# Substitutions in a nanobody against bacterial thioredoxin

The target is a bacterial thioredoxin, a small protein that reduces disulfide bonds. The site is a helix and the loop that follows it, and the binder is a 119-residue nanobody.

Target sequence: MIELTKENFEQEVHQSKGVTFVDFWSDGCVPCKQLMPDVHAMAERHAGKAKFCSFNIDGARRVAMKEQVLGLPTMLIYIDGERKDSVTGSDLTINQIEEMVKKYI

Starting nanobody: QWQLVESGGGLVQAGGSLRLSCTASGFTLEDAYAGWYRQTAGNEREWVAFIEDPDTAEYADSVKGRFTISRDNAKNTVYLQMNSLKPEDTAVYYCAALEGPEGGYDGYWGQGTPVTVSS

Predicted structure:
């Protein structure tokens, strides 16, 4: 997965064509970190069908708020750089995440 | 119970000013990341301004130099001072806050306060 920073977010996400998936997380988010291995495995299963990215929002909360990410875990789908779909919540499961991704790939 | 309540919206002529207020109850805004968004009918919400602490504010390009975000921690309130208003600023304005890392970063939206800027 591509690691996003506040410096590359615009280029890697908003200037990208096709399907881009972003995993928004933080160091203090236990559910985010529990999902991480499964999200990485999902990204490997679908390699080449979408651009899979992760974004640690610590030190970059302004970027998260600009993307309307107010809760974690949150997974976003962008199509041609435009926000298209999201799933969020502390109860979020990998099945819900992958079901969202499959709608667009 | 937590909530955010916006106030201060209304009808104003172009070139005028309004100050929006957003008061939190049930949680402390000093420990949260707060901002303002706006939405016109049929469009997505647009980010307007963000404040993390009194010295760290950021603005959308469309409002830089005209809008100022501030915080009064004693009143648990965030303000948006809107000057030199244009008809393009007409929207429903929403306050939003993102709580700190405890519990996975819960976020809150206010109900919105309408602002109409007439030409």
């Amino acid at each position: 997965m591509i690691e996003l920073t506040k410096e590359n977010f615009e280029q890697e996400v908003h200037q990208s064509k096709g399907v881009t998936f972003v995993d928004f997380w933080s160091d203090g988010c236990v559910p985010c970190k529990q999902l991480m291995p499964d999200v990485h495995a999902m990204a490997e299963r679908h390699a080449g069908k979408a651009k899979f990215c992760s974004f640690n929002i610590d030190g970059a909360r302004r970027v998260a708020m600009k993307e309307q990410v107010l809760g974690l875990p949150t997974m976003l789908i962008y199509i041609d750089g435009e926000r298209k779909d999201s799933v969020t919540g502390s109860d979020l499961t990998i099945n819900q995440i992958e079901e969202m991704v499959k709608k667009y790939i | 119970q937590w909530q955010l309540v916006e106030s201060g919206g209304g009808l104003v002529q172009a070139g005028g000013s309004l100050r929006l207020s957003c008061t939190a109850s049930g949680f402390t805004l000093e420990d949260a990341y707060a901002g303002w968004y706006r939405q016109t009918a049929g469009n997505e919400r647009e980010w307007v301004a963000f404040i993390e602490d009194p010295d760290t504010a950021e603005y959308a390009d469309s409002v830089k130099g005209r809008f100022t975000i501030s915080r009064d921690n004693a009143k648990n309130t965030v303000y948006l001072q809107m000057n030199s208003l244009k008809p393009e600023d007409t929207a429903v304005y929403y306050c939003a806050a993102l709580e700190g890392p405890e519990g996975g970063y819960d976020g809150y939206w206010g109900q919105g306060t309408p602002v109409t800027v007439s030409s």

Numbering runs sequentially along each chain, with no antibody scheme. All structures here are predicted, and the binding outcomes are computed from them rather than measured.

The target helix presents basic R61, R62 and K66 around hydrophobic M65, and the loop adds Q68, L70 and G71. At the start, binder Y33, Y37, W47, F50 and E58 face the helix, while R45, L98, G107 and W109 meet the loop and Y105 spans both. Each candidate is built on and compared with the incumbent, the best design so far. Substitutions are always in the binder.

## G104I

G104 in CDR3 has no stable contact with the target. With isoleucine here, predicted binding stays level, so the starting design remains the incumbent. I104 only grazes target L70 and G71, probably burying too little surface to help, and binder Y105 loses its packing against target R61.

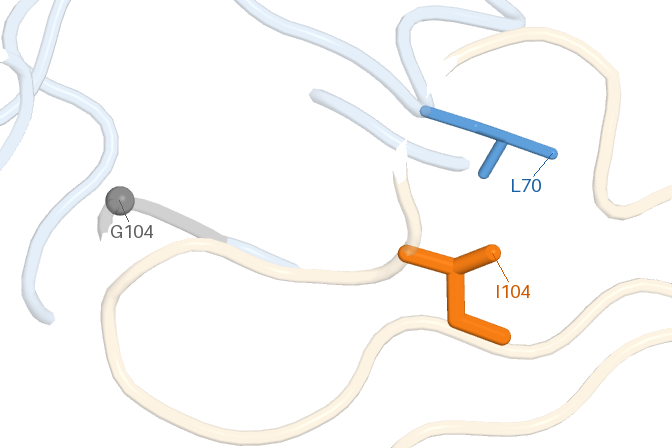
G104I near target L70, with the old binder overlaid on the new pose (old side chain gray, new orange, target residues blue). These views use one predicted model apiece and draw its polar contacts as dashes; the text follows the consensus of the predictions, so the two can differ.

## E99P/G100S

In CDR3, E99 brushes target R61 and G100 makes no lasting contact. Predicted affinity improves, and this candidate becomes the incumbent. P99 and S100 both only skim R61, though binder Y33 now also rests against target M65. Adding proline and removing glycine may stiffen the loop, but neither substitution can be credited alone.

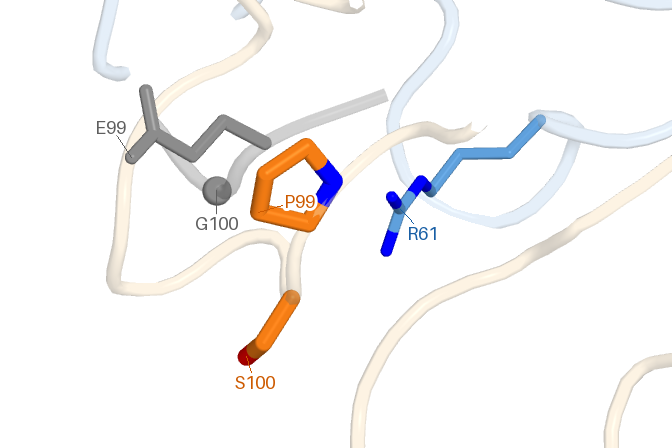
E99P/G100S beside target R61.

## P101D

P101 in CDR3 lies against target R61. In the aspartate variant, the modelled hold on the target is unchanged, and proline stays. D101 makes only glancing contact with R61, while binder R45 gains packing against target Q68. Placing an acid near an arginine does not guarantee a salt bridge.

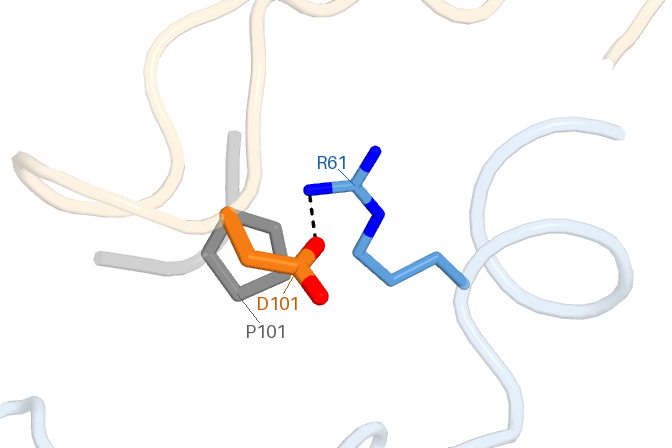
P101D beside target R61.

## Y33N

Y33 in CDR1 covers target R61 and M65. The model suggests that asparagine has little effect on recognition, and it is not kept. N33 gives up the packing and hydrogen-bonds to R61, which may be a roughly even trade.

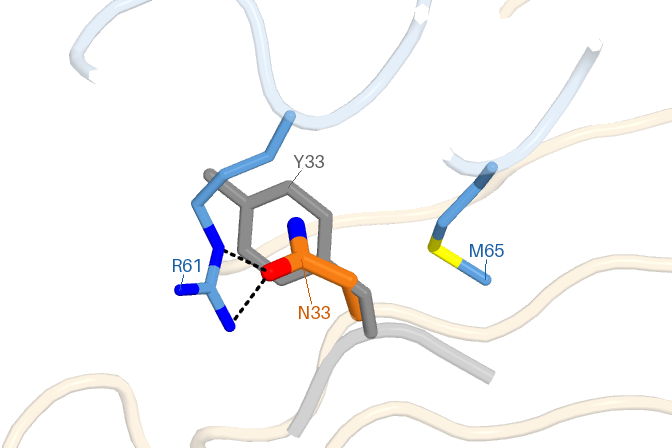
Y33N with target R61 and M65.

## F50E/Y105V

F50 in CDR2 sits against target R62 and M65. Y105 in CDR3 contacts target S26, I57, R61 and L72 and hydrogen-bonds to D58. The bottom line is poorer predicted binding, so the pair is dropped. The candidate cannot be placed reliably on the target, leaving its contacts unknown. Losing both aromatic surfaces is a plausible cause.

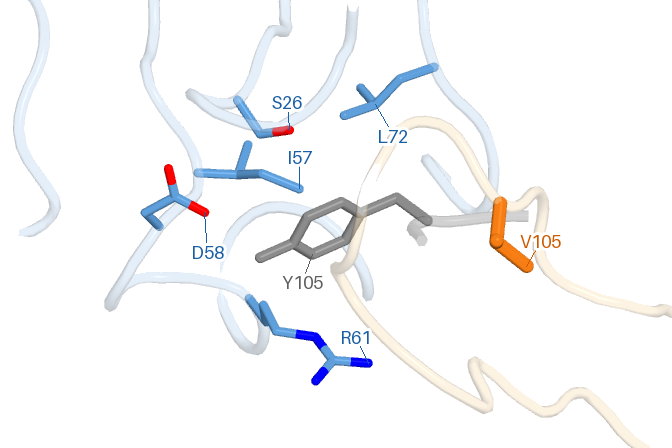
Y105V overlaid on the earlier design's pose, with target S26, I57, D58, R61 and L72.

## T56D

T56 in CDR2 just reaches target R62. With aspartate, computed binding holds steady and the incumbent stands. D56 forms a salt bridge with R62, but binder Y33 and L98 lose their packing against target M65, as does Y105 against target R61. Those losses, or the cost of desolvating the charges, may cancel the gain.

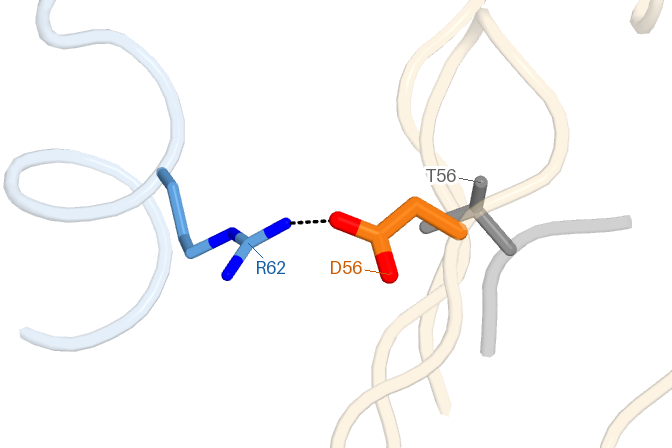
T56D beside target R62.

## S100F

S100 in CDR3 lightly touches target R61. Given phenylalanine, predicted binding stays level, and serine is retained. The ring finds no consistent partner, which may be why it adds nothing. Binder Y105 gains a backbone hydrogen bond with target L72 but loses packing against I57 and R61, and binder L98 also comes off R61.

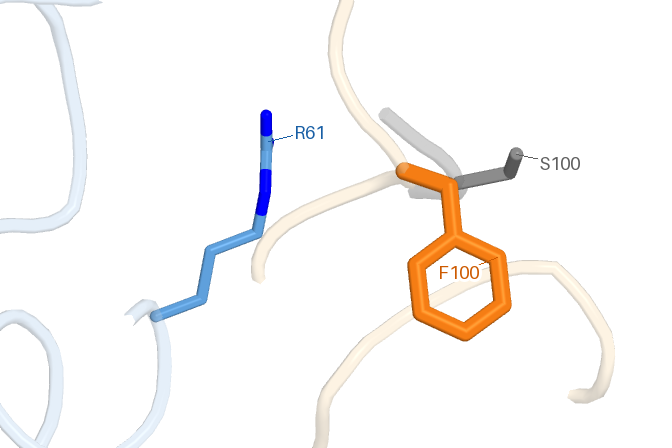
S100F near target R61.

## P101R

This candidate puts arginine in place of the CDR3 proline resting on target R61. Predicted affinity is about the same, so nothing carries forward. R101 only skims R61. Since either charge is tolerated here, the side chain probably faces mostly solvent.

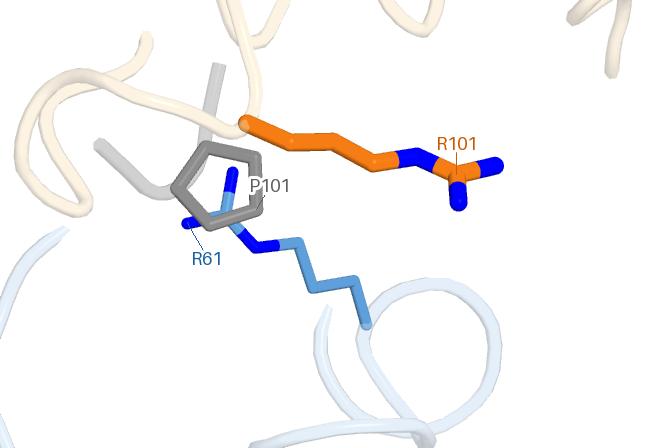
P101R beside target R61.

## Y33W/T56Y

Y33 in CDR1 lies across target R61 and M65, while T56 in CDR2 hardly meets target R62. The modelled hold is stronger in this variant, which becomes the incumbent.

W33 spans R61, R62 and M65, and Y56 also presses against R62. Binder P101 gains a backbone hydrogen bond to R61, and binder R45 packs against target Q68. In exchange, binder F50 leaves M65, L98 leaves R61, and E58 loses its salt bridge to R62. Broad rings suit arginine's flat guanidinium group and aliphatic stem, a likely reason for the gain, though the credit belongs to the pair.

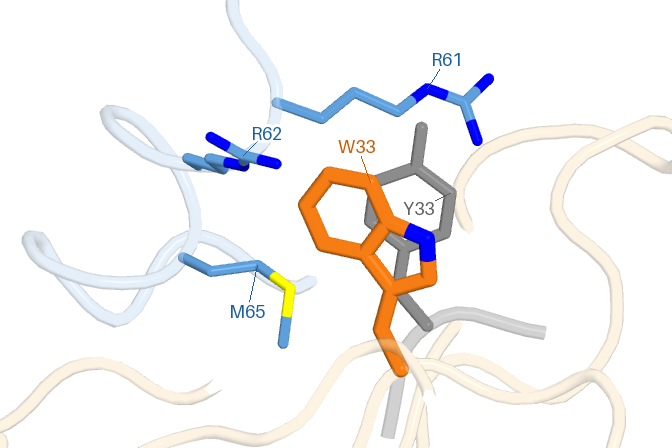
Y33W with target R61, R62 and M65.

## Y105L

Y105 in CDR3 now contacts target I57, R61 and V69 through L72, and hydrogen-bonds to the V69 backbone. The model suggests that leucine leaves recognition unaffected, and tyrosine stays. L105 loses R61 and the hydrogen bond but keeps the other packing, which seems sufficient in this setting. Binder R45 gains a hydrogen bond to target Q68, while binder L98 loses target L70.

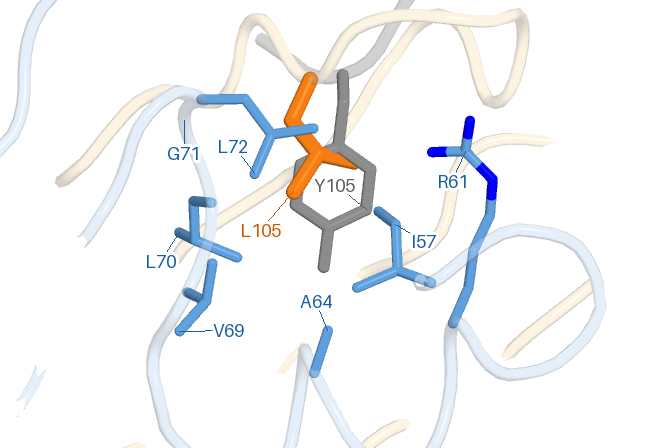
Y105L among target I57, R61, A64 and V69 through L72.

## L98V

L98 in CDR3 touches target M65 and L70. The result with valine is improved predicted binding, making this the incumbent. V98 keeps only L70. Binder R45 gains a hydrogen bond to target Q68 and binder Y105 a backbone hydrogen bond with target G71, while binder P101 loses its bond to target R61. The shorter side chain may let CDR3 settle more closely along the target loop.

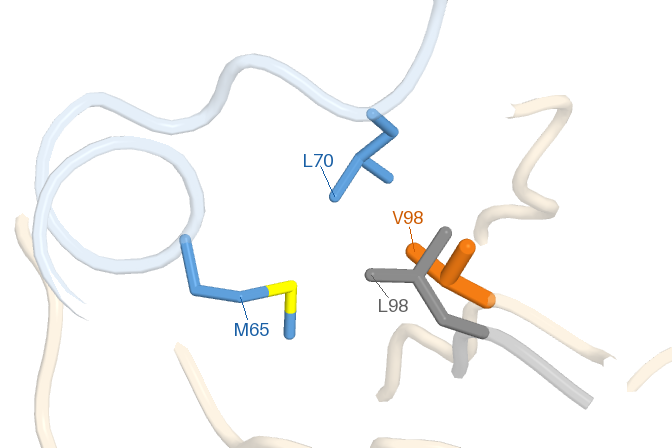
L98V with target M65 and L70.

## W33D/Y105L

W33 in CDR1 covers target R61, R62 and M65, and Y105 in CDR3 engages target I57, R61 and V69 through L72. Computed binding deteriorates, and the pair is discarded. D33 makes a salt bridge with R61 and keeps M65 but loses R62, while L105 merely brushes L70 and G71. Leucine alone was tolerated on the previous incumbent, so suspicion falls on losing tryptophan, although the substitutions may interact.

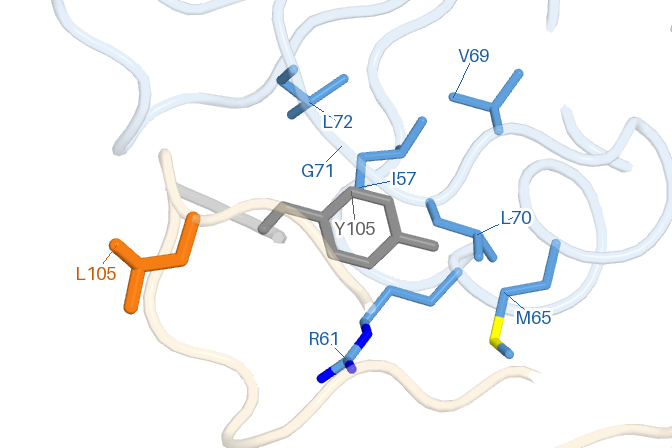
Y105L from the W33D/Y105L candidate, with target I57, R61, M65 and V69 through L72.

## E58Q/Y105L

E58 in CDR2 forms a salt bridge with target K66, and Y105 lies along the target loop, I57 and R61. Predicted binding drops, so the incumbent stands. Q58 keeps only a hydrogen bond to K66. L105 contacts target V69, L70 and G71 without the tyrosine's hydrogen bonds. The lost charge pair probably contributes, but E58Q is not tested alone.

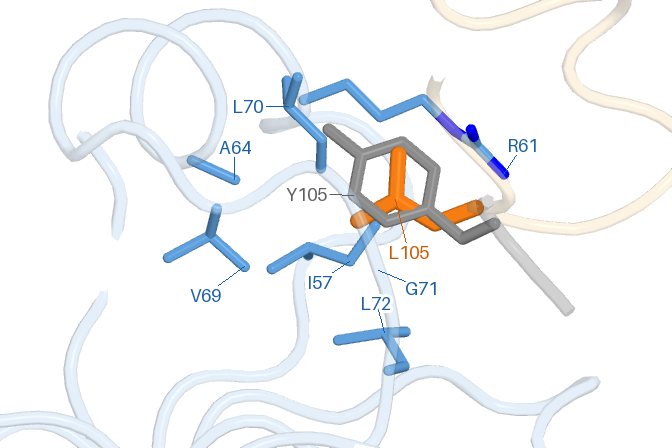
Y105L from the E58Q/Y105L candidate, with target I57, R61, A64 and V69 through L72.

## F50I/G104Y

F50 in CDR2 now rests against target R62 and K66, and G104 in CDR3 grazes target L72. Predicted affinity matches the incumbent's, and neither substitution is kept. I50 packs against R62 and M65, while Y104 only skims target P31 and L72. Position 50 apparently can work with a hydrophobic side chain that has no ring.

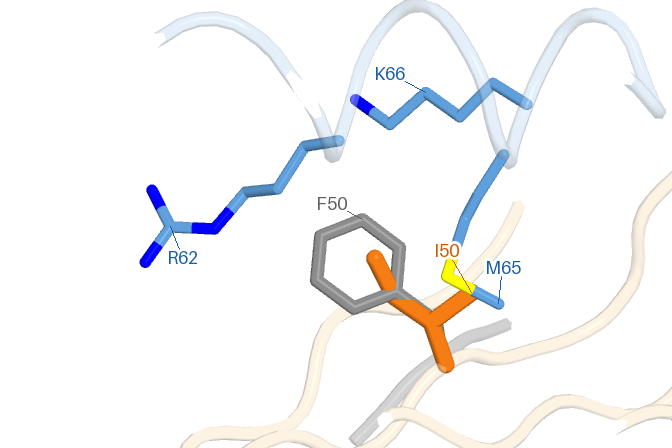
F50I with target R62, M65 and K66.

## F50Y/Y108R

F50 contacts target R62 and K66, while Y108 in CDR3 sits at the edge of target L70. The modelled hold is unchanged, as is the incumbent. Y50 lies against R62 and M65, and R108 stays peripheral. Binder A96 and V98 gain packing against target L70 and M65 respectively. That may offset binder W33 leaving R62 and Y105 losing its backbone bond with target G71.

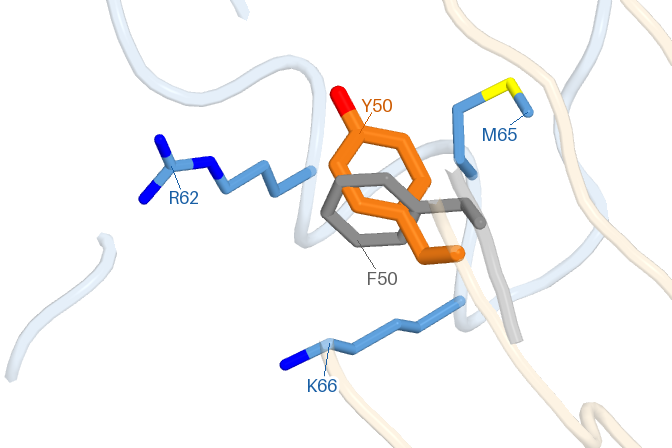
F50Y with target R62, M65 and K66.

## G104I/Y105L

In CDR3, G104 scarcely meets target L72, while Y105 engages the target loop, I57 and R61. The model suggests no real change in recognition, so the pair is left behind. I104 reaches target G28 and C29, and L105 keeps I57, L70 and G71. Binder E44 also meets target R83, and binder E58 regains its salt bridge with target R62. These additions may compensate for the missing tyrosine.

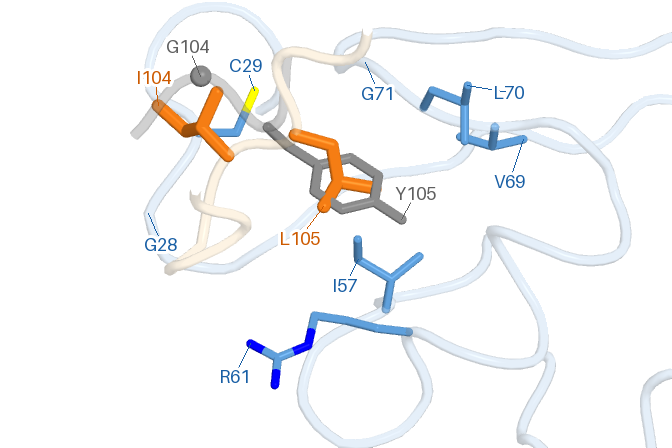
G104I/Y105L with target G28, C29, I57, R61 and V69 through G71.

## Y56E

Y56 in CDR2 both lies against target R62 and hydrogen-bonds to it. Glutamate gives poorer predicted binding and is rejected. E56 makes no persistent contact despite its complementary charge, although binder E58 pairs with R62. Binder Y105 also loses its backbone bond with target G71. Together with the neutral T56D result, this suggests that a ring serves position 56 better than an acid.

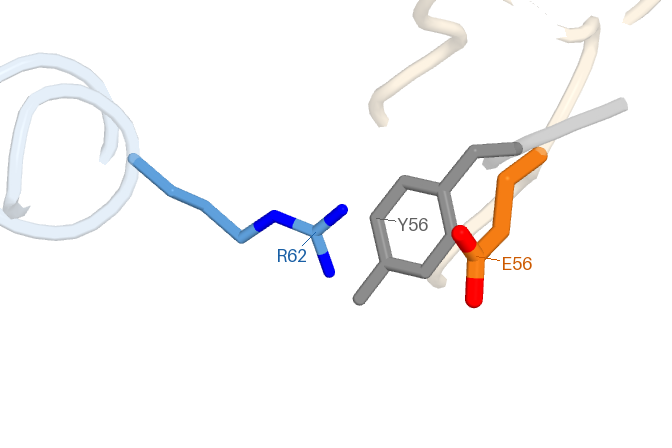
Y56E near target R62.

## F50W/Y105D

F50 sits on target R62 and K66, and Y105 contacts target I57, R61 and V69 through L72. Computed binding deteriorates sharply, and the incumbent stays. W50 packs only against target M65, and D105 just brushes R61. Binder V98 shifts from target L70 to M65, and binder R45 loses a hydrogen bond to target Q68. A short, charged side chain probably suits the hydrophobic patch around I57 and L72 badly, but the bulk of W50 may share the blame.

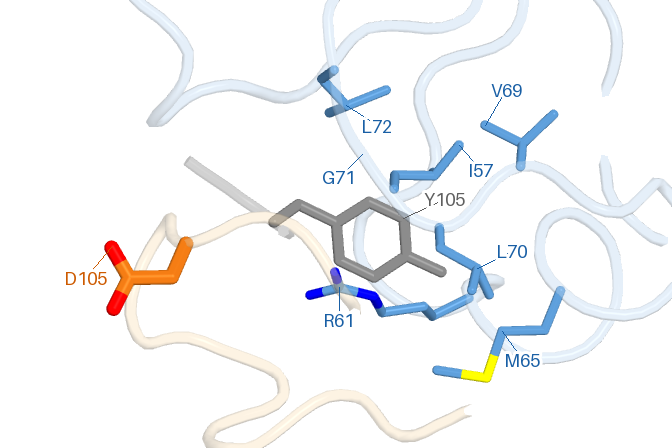
Y105D with target I57, R61, M65 and V69 through L72.

## P54S

P54 in CDR2 has no regular contact with the target. With serine, predicted binding rises by a large margin, and this candidate becomes the incumbent. S54 has no stable target contact either, and binder Y105 loses its hydrogen bond to target V69 and its packing against V69 and L70. The contacts do not explain the gain, though removing proline might let CDR2 adopt a more suitable shape.

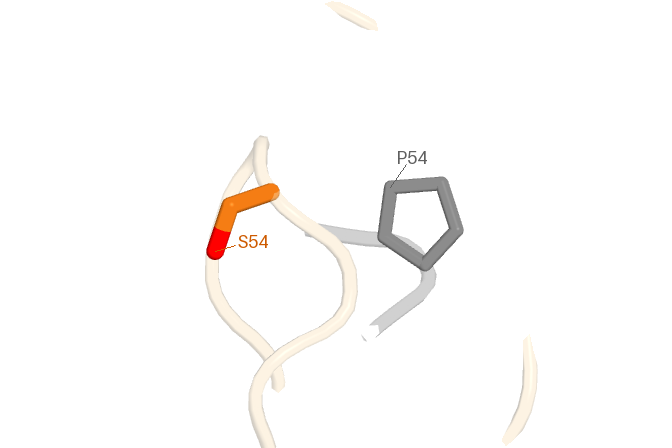
P54S with the old binder overlaid on the new pose and no target residue close enough to draw.

## The design carrying Y33W/P54S/T56Y/L98V/E99P/G100S

This is the best design overall. It is predicted to bind far better than the start, and its interface is modelled with confidence.

Final sequence: QWQLVESGGGLVQAGGSLRLSCTASGFTLEDAWAGWYRQTAGNEREWVAFIEDSDYAEYADSVKGRFTISRDNAKNTVYLQMNSLKPEDTAVYYCAAVPSPEGGYDGYWGQGTPVTVSS

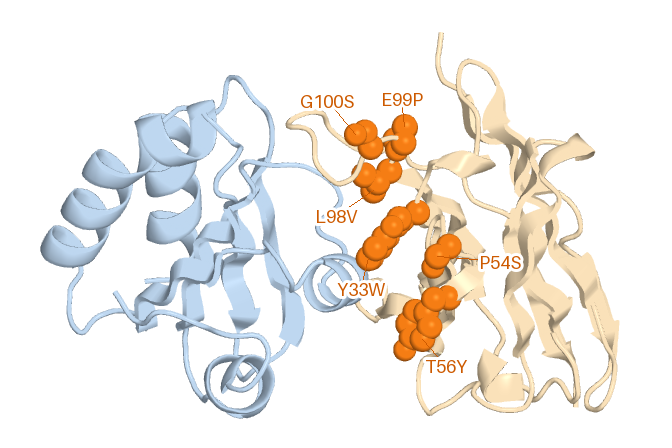
The final complex, with the target pale blue, the binder pale orange and side chains that differ from the start as orange spheres.

## What this target wants from a binder

On the helix, the predictions favor aromatic cover supported by acids. Binder W33 spans target R61, R62 and M65, binder Y56 and F50 add packing against R62, and binder W47 meets target K66. Position 50 also accepts isoleucine or tyrosine in the pairs tried. Binder E52 and E58 form salt bridges with target R62 and K66 respectively.

Along the loop, they favor compact hydrophobic packing and backbone hydrogen bonds. Binder V98 and W109 lie against target L70, with valine preferred over leucine at 98. Binder Y37, R45 and G107 hydrogen-bond to target M65, Q68 and L70 respectively, although these positions are never varied. Residues with little direct contact matter too, since the predictions prefer S54 and the P99/S100 pair.

The predictions argue against adding acids simply because the site is basic, as no candidate that does so improves. They also disfavor trading the rings at binder 33 or 56 for acids and, less certainly, neutralizing E58. Extra bulk at 100 or 104 brings no predicted gain. Tyrosine is the safer choice at 105, even though it is not among the final design's main contacts: leucine alone is tolerated, but most pairs that replace it are predicted to bind worse.